Antibody edits at an interface with alanine--tRNA ligase

The starting design is an antibody Fv whose loops lie across several strands and a neighboring helix of its target, a portion of bacterial alanine--tRNA ligase. Every structure and binding effect here is inferred by computation, not observed in an experiment.

Target sequence: MLVLVAAIGDKVNVLVASKTKDVHAGNLVKELAPIVDGRGGGKPDMAMAGGSNQAKIQELLEAVAGKL

Starting design: VH: QVQLQESGPGLVKPSETLSLTCTVSGGSISSGGDLWGWIRQPPGKGLEWIGSIFSSGLTYYNPSLKSRVTISVDTSKNQFSLKMNSMTAADTAVYYCARDHDRTDPDDGYYYIGIFDYWGQGTLVTVSS VL: QSALTQPPSVSGAPGQRVAISCTGSSAKIFVVWAVHWYQQLPRTAPKLLIYGENKRPSGVPDRFSGSQSGTSASLVITGLQPEDEADYFCQSNDNFDQYAVFGTGTKVTVL

Backbone model:
């Protein structure tokens, strides 16, 4: 599982890629996106979200660590 | 069955502010995690998304309109609203409200976003002196 | 800013097959985001026809089908009927900004 988080301008971009059946990328993005005041979705193997709350990026990363 | 109905004035003078309200029935704005959207269509032309709002107040706007648009929600009245400043003749259009629905499809497991599955009838707004 | 381009019109006789293309400026829209399709009968609101590239909501006949590949999506109507005369719009979301983009629209005429 790969989670990429980037602060670009005043936005947060999130990409989730997964090759494991244990992690559905779209469902993970559904759970993570609200942390950064965002919305996102996608396929089981790849999903993306965009948000606006850059101050919450570390909280998002900690939430990802808790899912592993 | 979710139903949506637009209300507001059909005539707006140039430079003035449009104010529209959408009343939702047959379901609650505050449940289900859906967004509530505004879409417009100039006569004989295509559809333009204006913006969508969660019941929490978190809002997404079309970047070409963002500087003059405000969408708000009133969960106690089961309504959401559009304000658009500085109206011009180019803003003459039918204005629709719609549910902006996200769902995981049970057959392929994909999480789809931005499905406008319920629409109001639309209300014509004319910008004229 | 992104646009989804559709042919302005297509036509066919009853029983024929017509196809409507929807072409985006970025392949990312079609790799991650699915395209949805709407039917707008004359002087009515749009109605959801296809979601998630190829999923038909309850009540939509199986003569309507959708597909996506690369930078393009397609809506196909087989067995064209007079009641299919309408405007058709594709729609998807743009990248990380999470806003909806509608196609330019296609008028289907039944001859």
């Amino acid at each position: 599982m790969l989670v990429l988080v980037a602060a670009i301008g005043d936005k947060v971009n999130v990409l989730v890629a997964s090759k494991t059946k244990d992690v559905h990328a779209g469902n993970l993005v559904k759970e993570l996106a609200p942390i950064v005041d965002g919305r996102g979705g996608g396929k089981p193997d790849m999903a993306m979200a965009g948000g606006s709350n850059q101050a919450k990026i570390q909280e998002l990363l900690e939430a990802v660590a808790g899912k592993l | 069955q979710v139903q949506l109905q637009e209300s507001g004035p059909g005539l707006v003078k140039p430079s003035e502010t449009l104010s529209l309200t959408c009343t939702v029935s047959g379901g609650s704005i505050s449940s289900g995690g859906d967004l509530w959207g505004w879409i417009r269509q100039p006569p004989g032309k295509g559809l333009e998304w204006i913006g969508s709002i969660f019941s929490s107040g978190l809002t997404y706007y079309n970047p070409s309109l963002k500087s003059r648009v405000t969408i708000s929600v009133d969960t106690s009245k089961n309504q959401f609203s559009l304000k658009m400043n500085s109206m011009t003749a180019a803003d003459t259009a039918v204005y629709y409200c719609a549910r902006d629905h996200d769902r995981t499809d049970p057959d392929d497991g994909y999480y789809y976003i931005g499905i406008f599955d319920y629409w109001g009838q639309g209300t014509l707004v004319t910008v004229s002196s | 800013q992104s646009a989804l381009t559709q042919p302005p019109s297509v036509s066919g006789a009853p029983g024929q097959r017509v196809a409507i293309s929807c072409t985006g400026s970025s392949a990312k829209i079609f790799v991650v985001w699915a395209v949805h399709w709407y039917q707008q009968l004359p002087r009515t609101a749009p109605k959801l026809l296809i979601y998630g590239e190829n999923k038909r909501p309850s009540g939509v006949p199986d003569r309507f089908s959708g597909s996506q590949s690369g930078t393009s999506a397609s809506l196909v109507i087989t067995g064209l009927q007079p009641e299919d005369e309408a405007d058709y719009f594709c729609q998807s979301n743009d990248n990380f900004d999470q806003y909806a983009v509608f196609g330019t629209g296609t008028k289907v005429t039944v001859l």

Numbering is sequential along each chain and follows no antibody scheme. Target R39 forms salt bridges with heavy-chain D100 and D102 and is flanked by heavy-chain L35 and Y60 and light-chain Q98. CDR-H3 runs along target G40 to P44, while light-chain V32, W33 and F96 gather around target M48. Each design is made from the template, the best design so far, and compared with it.

Q: Light-chain F96, in CDR-L3, rests against target N13 and M48. Would you keep or drop F to I at position 96?

A: Drop it; predicted binding suffers. Isoleucine meets target K11 instead, suggesting that a short, branched side chain cannot cover the strand surface as the ring does.

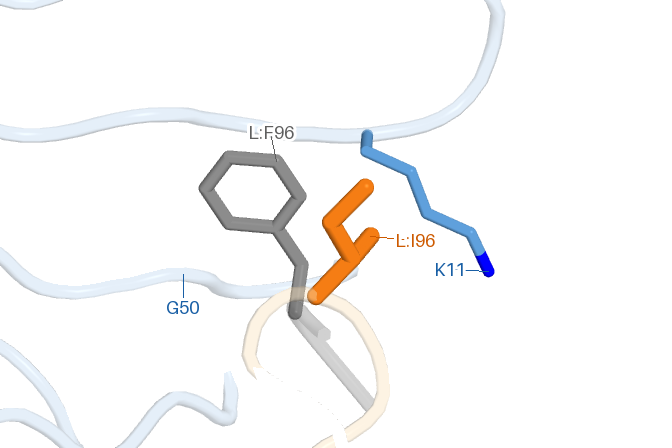
Light-chain F to I at position 96 near target K11 and G50, with the old binder laid onto the new pose, the old side chain gray, the new one orange and target residues blue. The close-ups each come from a single predicted structure, whose polar contacts are dashed; the description keeps to bonds found in a majority of the models.

Q: This design combines heavy-chain D to E at position 100 and G to R at 109 with light-chain V to Y at 32 and F to I at 96. On the target, the old residues respectively pair with R39, hydrogen-bond through the backbone to H24, touch M46 and M48, and touch N13 and M48. Where does it land relative to the template?

A: Below it, by prediction. The first three positions keep their partners, and the arginine adds target P44, but isoleucine only grazes target N13 and G50. Losing the ring may again be responsible, though the edits are not separated.

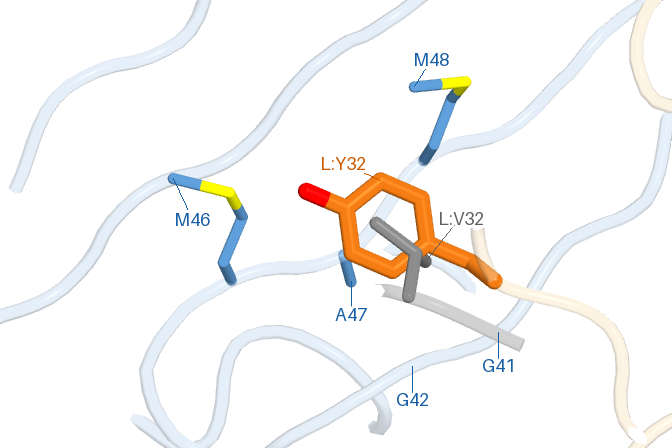
Light-chain V to Y at position 32, with target M46, A47 and M48.

Q: Heavy-chain Y110, in CDR-H3, lies against target K43 and P44. True or false: Y to P at position 110 favors binding.

A: False; computed binding is about the same, and the template stays. Proline only brushes target H24, G42 and P44, so the tyrosine's contacts probably contribute little.

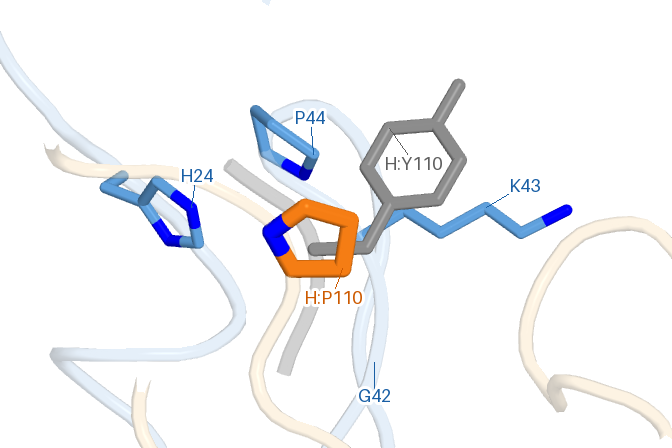
Heavy-chain Y to P at position 110, with target H24, G42, K43 and P44.

Q: Light-chain V32, in CDR-L1, touches target M46 and M48. What does V to T at position 32 do to binding strength?

A: Predicted strength decreases. Threonine keeps target M48 but loses M46. Its hydroxyl, replacing a methyl, likely suits these nonpolar neighbors poorly.

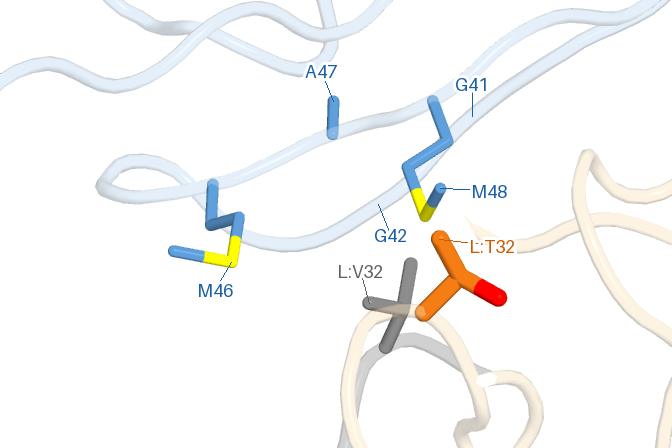
Light-chain V to T at position 32, with target M46, A47 and M48.

Q: Light-chain F30, in CDR-L1, hardly reaches target K43. Would you keep or drop F to W at position 30?

A: Either way; modelled binding hardly shifts, and the template is retained. The new residue's backbone hydrogen-bonds to target K43, while heavy-chain Y110 loses that lysine. The side chain itself seems too peripheral to matter.

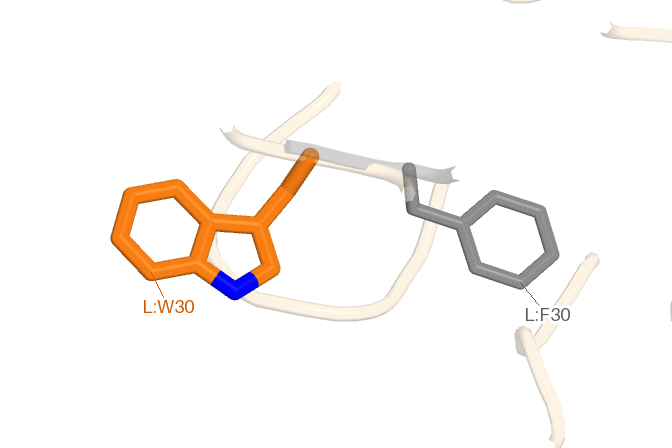
Light-chain F to W at position 30, with no target residue near enough to draw.

Q: Heavy-chain Y111, in CDR-H3, lies on target K30, G40 and G41 and shares a backbone hydrogen bond with target G42. Where does Y to N at position 111 land?

A: Above the template in predicted binding, so it becomes the new template. Asparagine keeps the G42 bond, fits against target G26, K30 and G41, and adds hydrogen bonds to target N27, including its backbone. A small amide probably suits this polar helix surface better than a bulky ring.

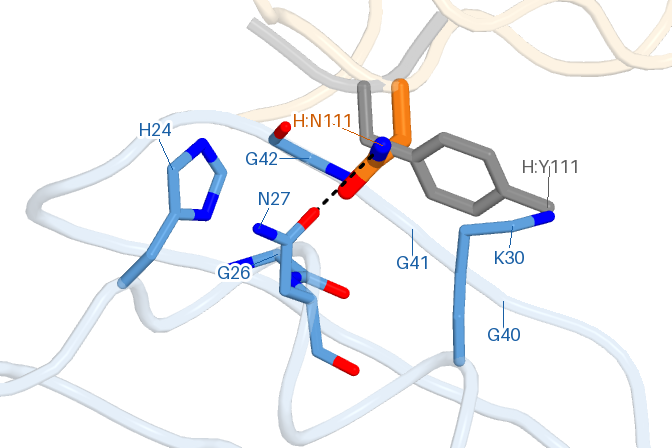
Heavy-chain Y to N at position 111, with target G26, N27, K30 and G42.

Q: Heavy-chain L35, in CDR-H1, leans on target R39. True or false: L to Y at position 35 favors binding.

A: True, by prediction, and the edit joins the template. Tyrosine also leans on R39, and light-chain D97 now nestles against target K11. A flat ring may make a better partner for arginine's planar, charged end.

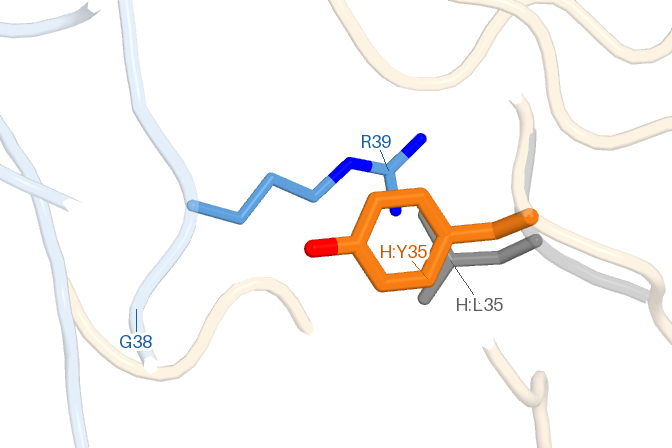
Heavy-chain L to Y at position 35, with target G38 and R39.

Q: Light-chain F96 now contacts target N13, V14 and M48, with a backbone hydrogen bond to target G50. What is the impact of F to M at position 96?

A: Computed binding weakens. Methionine only skims target I8 and N13, and the G50 bond disappears. As with isoleucine, being hydrophobic seems insufficient without the ring's shape.

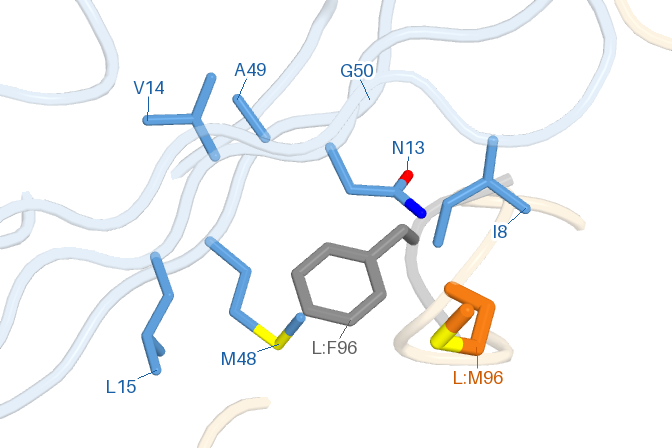
Light-chain F to M at position 96, with target I8, N13, V14, M48 and G50.

Q: Heavy-chain Y35 sits against target R39. Would you keep or drop Y to M at position 35?

A: Drop it; binding is expected to suffer. Methionine still touches R39, so the contacts alone do not explain the loss. That tyrosine outdoes both leucine and methionine suggests a favorable interaction between ring and cation.

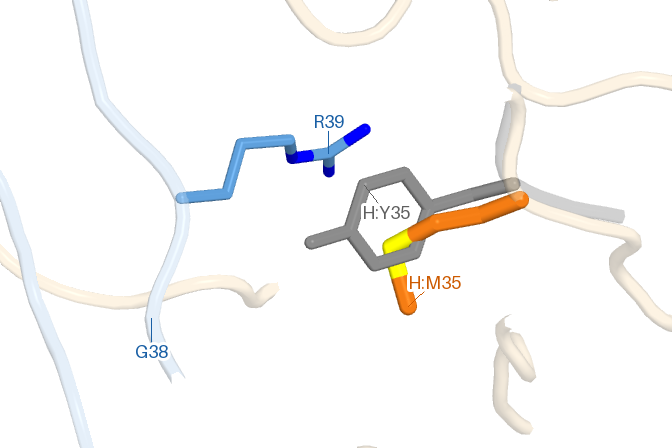
Heavy-chain Y to M at position 35, with target G38 and R39.

Q: This design makes heavy-chain T to N at position 104 and Y to W at 110, plus light-chain F to Y at 96 and D to G at 97. On the target, the threonine hydrogen-bonds to K30, the tyrosine touches K43 and P44, the phenylalanine engages N13, V14, M48 and G50, and the aspartate pairs with K11. Where does it land?

A: On par in the prediction, so nothing is carried forward. Light-chain Y96 keeps the ring's contacts and adds target A49, and heavy-chain W110 retains target K43. The bonds from the threonine and aspartate vanish, but heavy-chain D102 gains a salt bridge to target K30. Gains and losses may cancel.

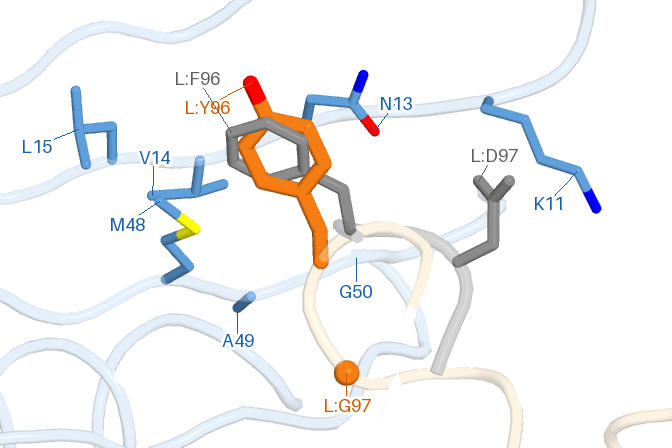
Light-chain F to Y at position 96 and D to G at 97, with target K11, N13, M48 and A49.

Q: Light-chain V31, in CDR-L1, grazes target K43 and M46. True or false: V to L at position 31 favors binding.

A: False; predicted binding is essentially unchanged, as is the template. Leucine settles against target M46, while light-chain D97 loses some contact with target K11, perhaps offsetting the gain.

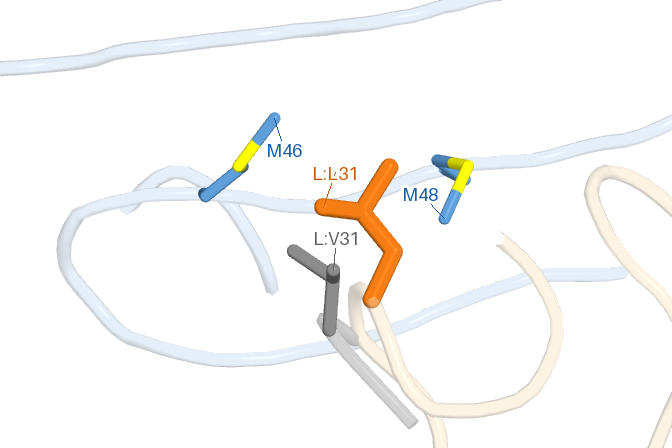
Light-chain V to L at position 31, with target M46 and M48.

Q: Heavy-chain N111 hydrogen-bonds to target N27 and G42. How does N to Y at position 111 affect binding strength?

A: Predicted strength falls sharply. Tyrosine keeps the G42 bond and touches target G40, but makes no bonds to N27. This reversal supports the inference that those polar contacts outweigh extra bulk.

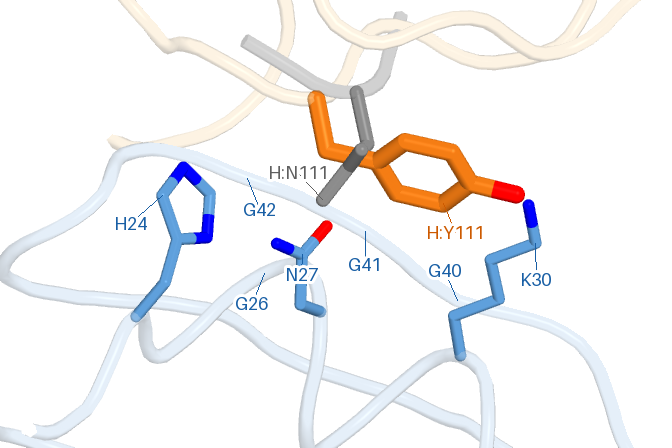
Heavy-chain N to Y at position 111, with target N27, K30, G40 and G42.

Q: Heavy-chain H to Y at position 101 accompanies light-chain V to W at 32, W to F at 33 and F to I at 96. On the target, the histidine grazes R39, the valine covers M46 to M48, the tryptophan meets G40, G41 and M48, and the phenylalanine engages N13, V14, M48 and G50. Keep or drop?

A: Drop it; modelled binding suffers. Light-chain W32 adds target L15, but light-chain F33 loses target G41, the isoleucine makes only faint contact, and light-chain D97 loses its salt bridge to target K11. Isoleucine is a plausible cause, given its earlier result alone, but the others may contribute.

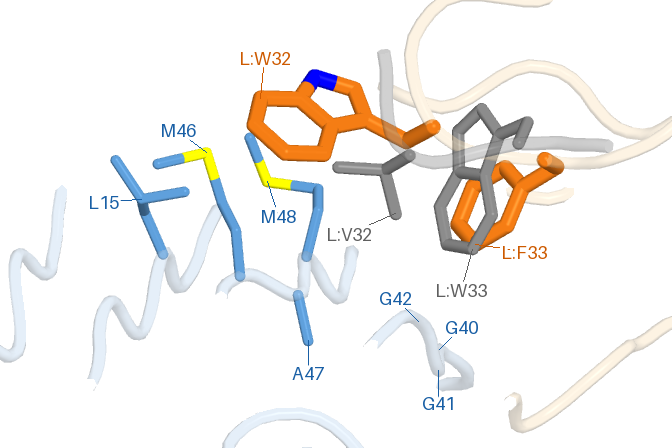
Light-chain V to W at position 32 and W to F at 33, with target L15, G40, G41, M46 and M48.

Q: Heavy-chain L58, in CDR-H2, rests on D37 in a target loop. Where does L to F at position 58 land?

A: Below the template in computed binding. Phenylalanine makes only glancing contact with target D37 and S52, perhaps because the rigid ring cannot settle where leucine does.

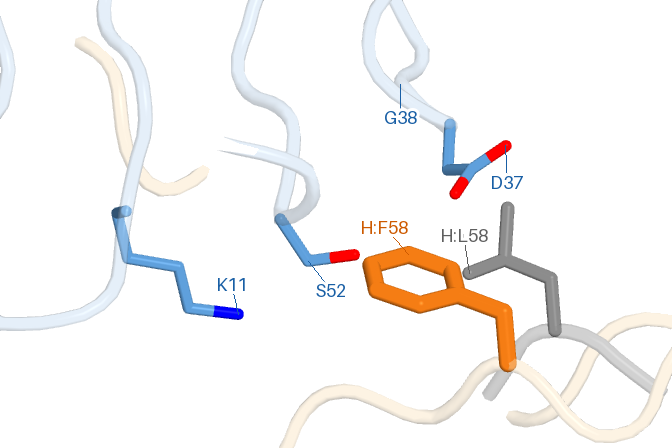
Heavy-chain L to F at position 58, with target D37, G38 and S52.

Q: This design joins heavy-chain L to V at position 58, Y to F at 60 and T to Y at 104 with light-chain A to S at 100. On the target, the leucine touches D37, the tyrosine now only skims D37 to R39, the threonine hydrogen-bonds to K30, and the alanine has no lasting partner. True or false: the combination favors binding.

A: True, by prediction, and all four edits enter the template. Valine keeps target D37, and phenylalanine lies against target G38 and R39. The new tyrosine only brushes target H24 and N27, and serine remains unengaged. Heavy-chain D102 gains a salt bridge to target K30, though heavy-chain N111 loses its bond to the target N27 backbone. The closer fit and new charge pair may help, but no single edit can be credited.

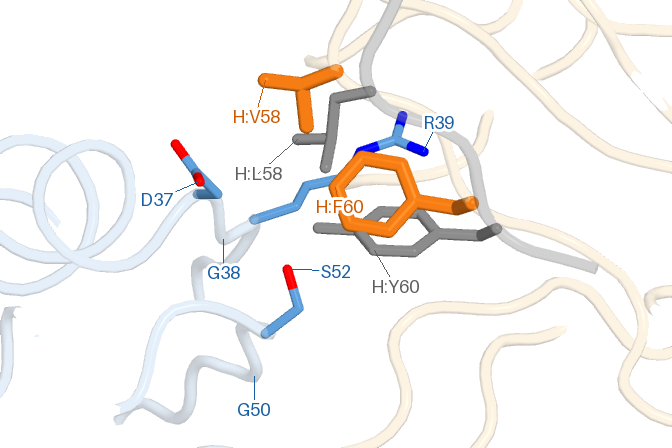
Heavy-chain Y to F at position 60 and L to V at 58, with target D37, G38 and R39.

Q: Heavy-chain D100, in CDR-H3, forms a salt bridge with target R39. What is the impact of D to Y at position 100?

A: Predicted binding strength drops greatly. Tyrosine touches and hydrogen-bonds to R39, but the salt bridge is gone and heavy-chain F60 loses its contact with that arginine. A neutral ring apparently cannot replace the negative charge here.

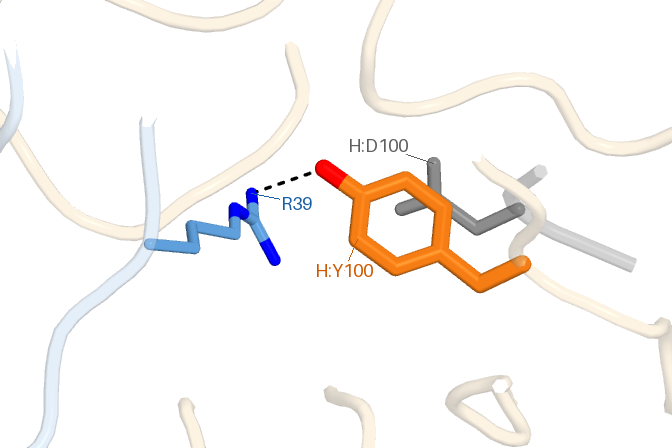
Heavy-chain D to Y at position 100, with target R39.

The best design overall carries heavy-chain Y35, V58, F60, Y104 and N111 and light-chain S100. It is predicted to bind far better than the starting design, and its interface is modelled with confidence.

Final design: VH: QVQLQESGPGLVKPSETLSLTCTVSGGSISSGGDYWGWIRQPPGKGLEWIGSIFSSGVTFYNPSLKSRVTISVDTSKNQFSLKMNSMTAADTAVYYCARDHDRYDPDDGYNYIGIFDYWGQGTLVTVSS VL: QSALTQPPSVSGAPGQRVAISCTGSSAKIFVVWAVHWYQQLPRTAPKLLIYGENKRPSGVPDRFSGSQSGTSASLVITGLQPEDEADYFCQSNDNFDQYSVFGTGTKVTVL

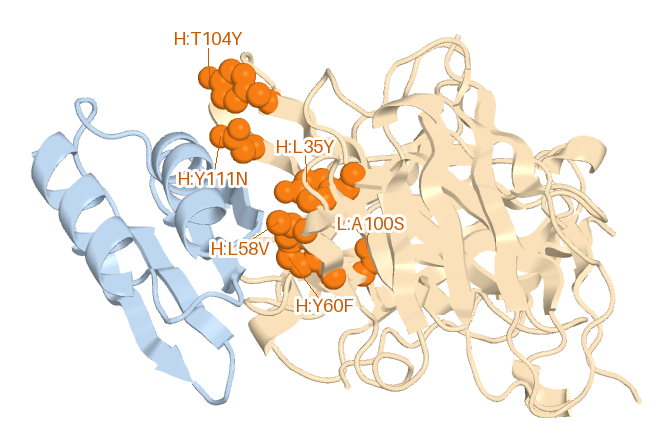
The whole final complex, with the target pale blue, the binder pale orange and side chains that differ from the start as orange spheres.

The predictions favor a binder that surrounds target R39 with negative charge and aromatic rings. The clearest support is for heavy-chain D100 and Y35, while heavy-chain D102 and F60 make contacts that are never tested alone. At heavy-chain position 111, they favor a small amide that reaches target N27 while its backbone pairs with target G42. Around target M46 and M48, they favor nonpolar valine at light-chain position 32 and an aromatic ring at light-chain position 96. Beside target D37, heavy-chain position 58 appears to suit a modest aliphatic side chain.

They disfavor tyrosine at heavy-chain positions 100 and 111, phenylalanine at heavy-chain 58, threonine at light-chain 32, and loss of the ring at heavy-chain 35 or light-chain 96. Heavy-chain position 110 and light-chain positions 30 and 31 tolerate the edits tried, with little predicted gain or loss.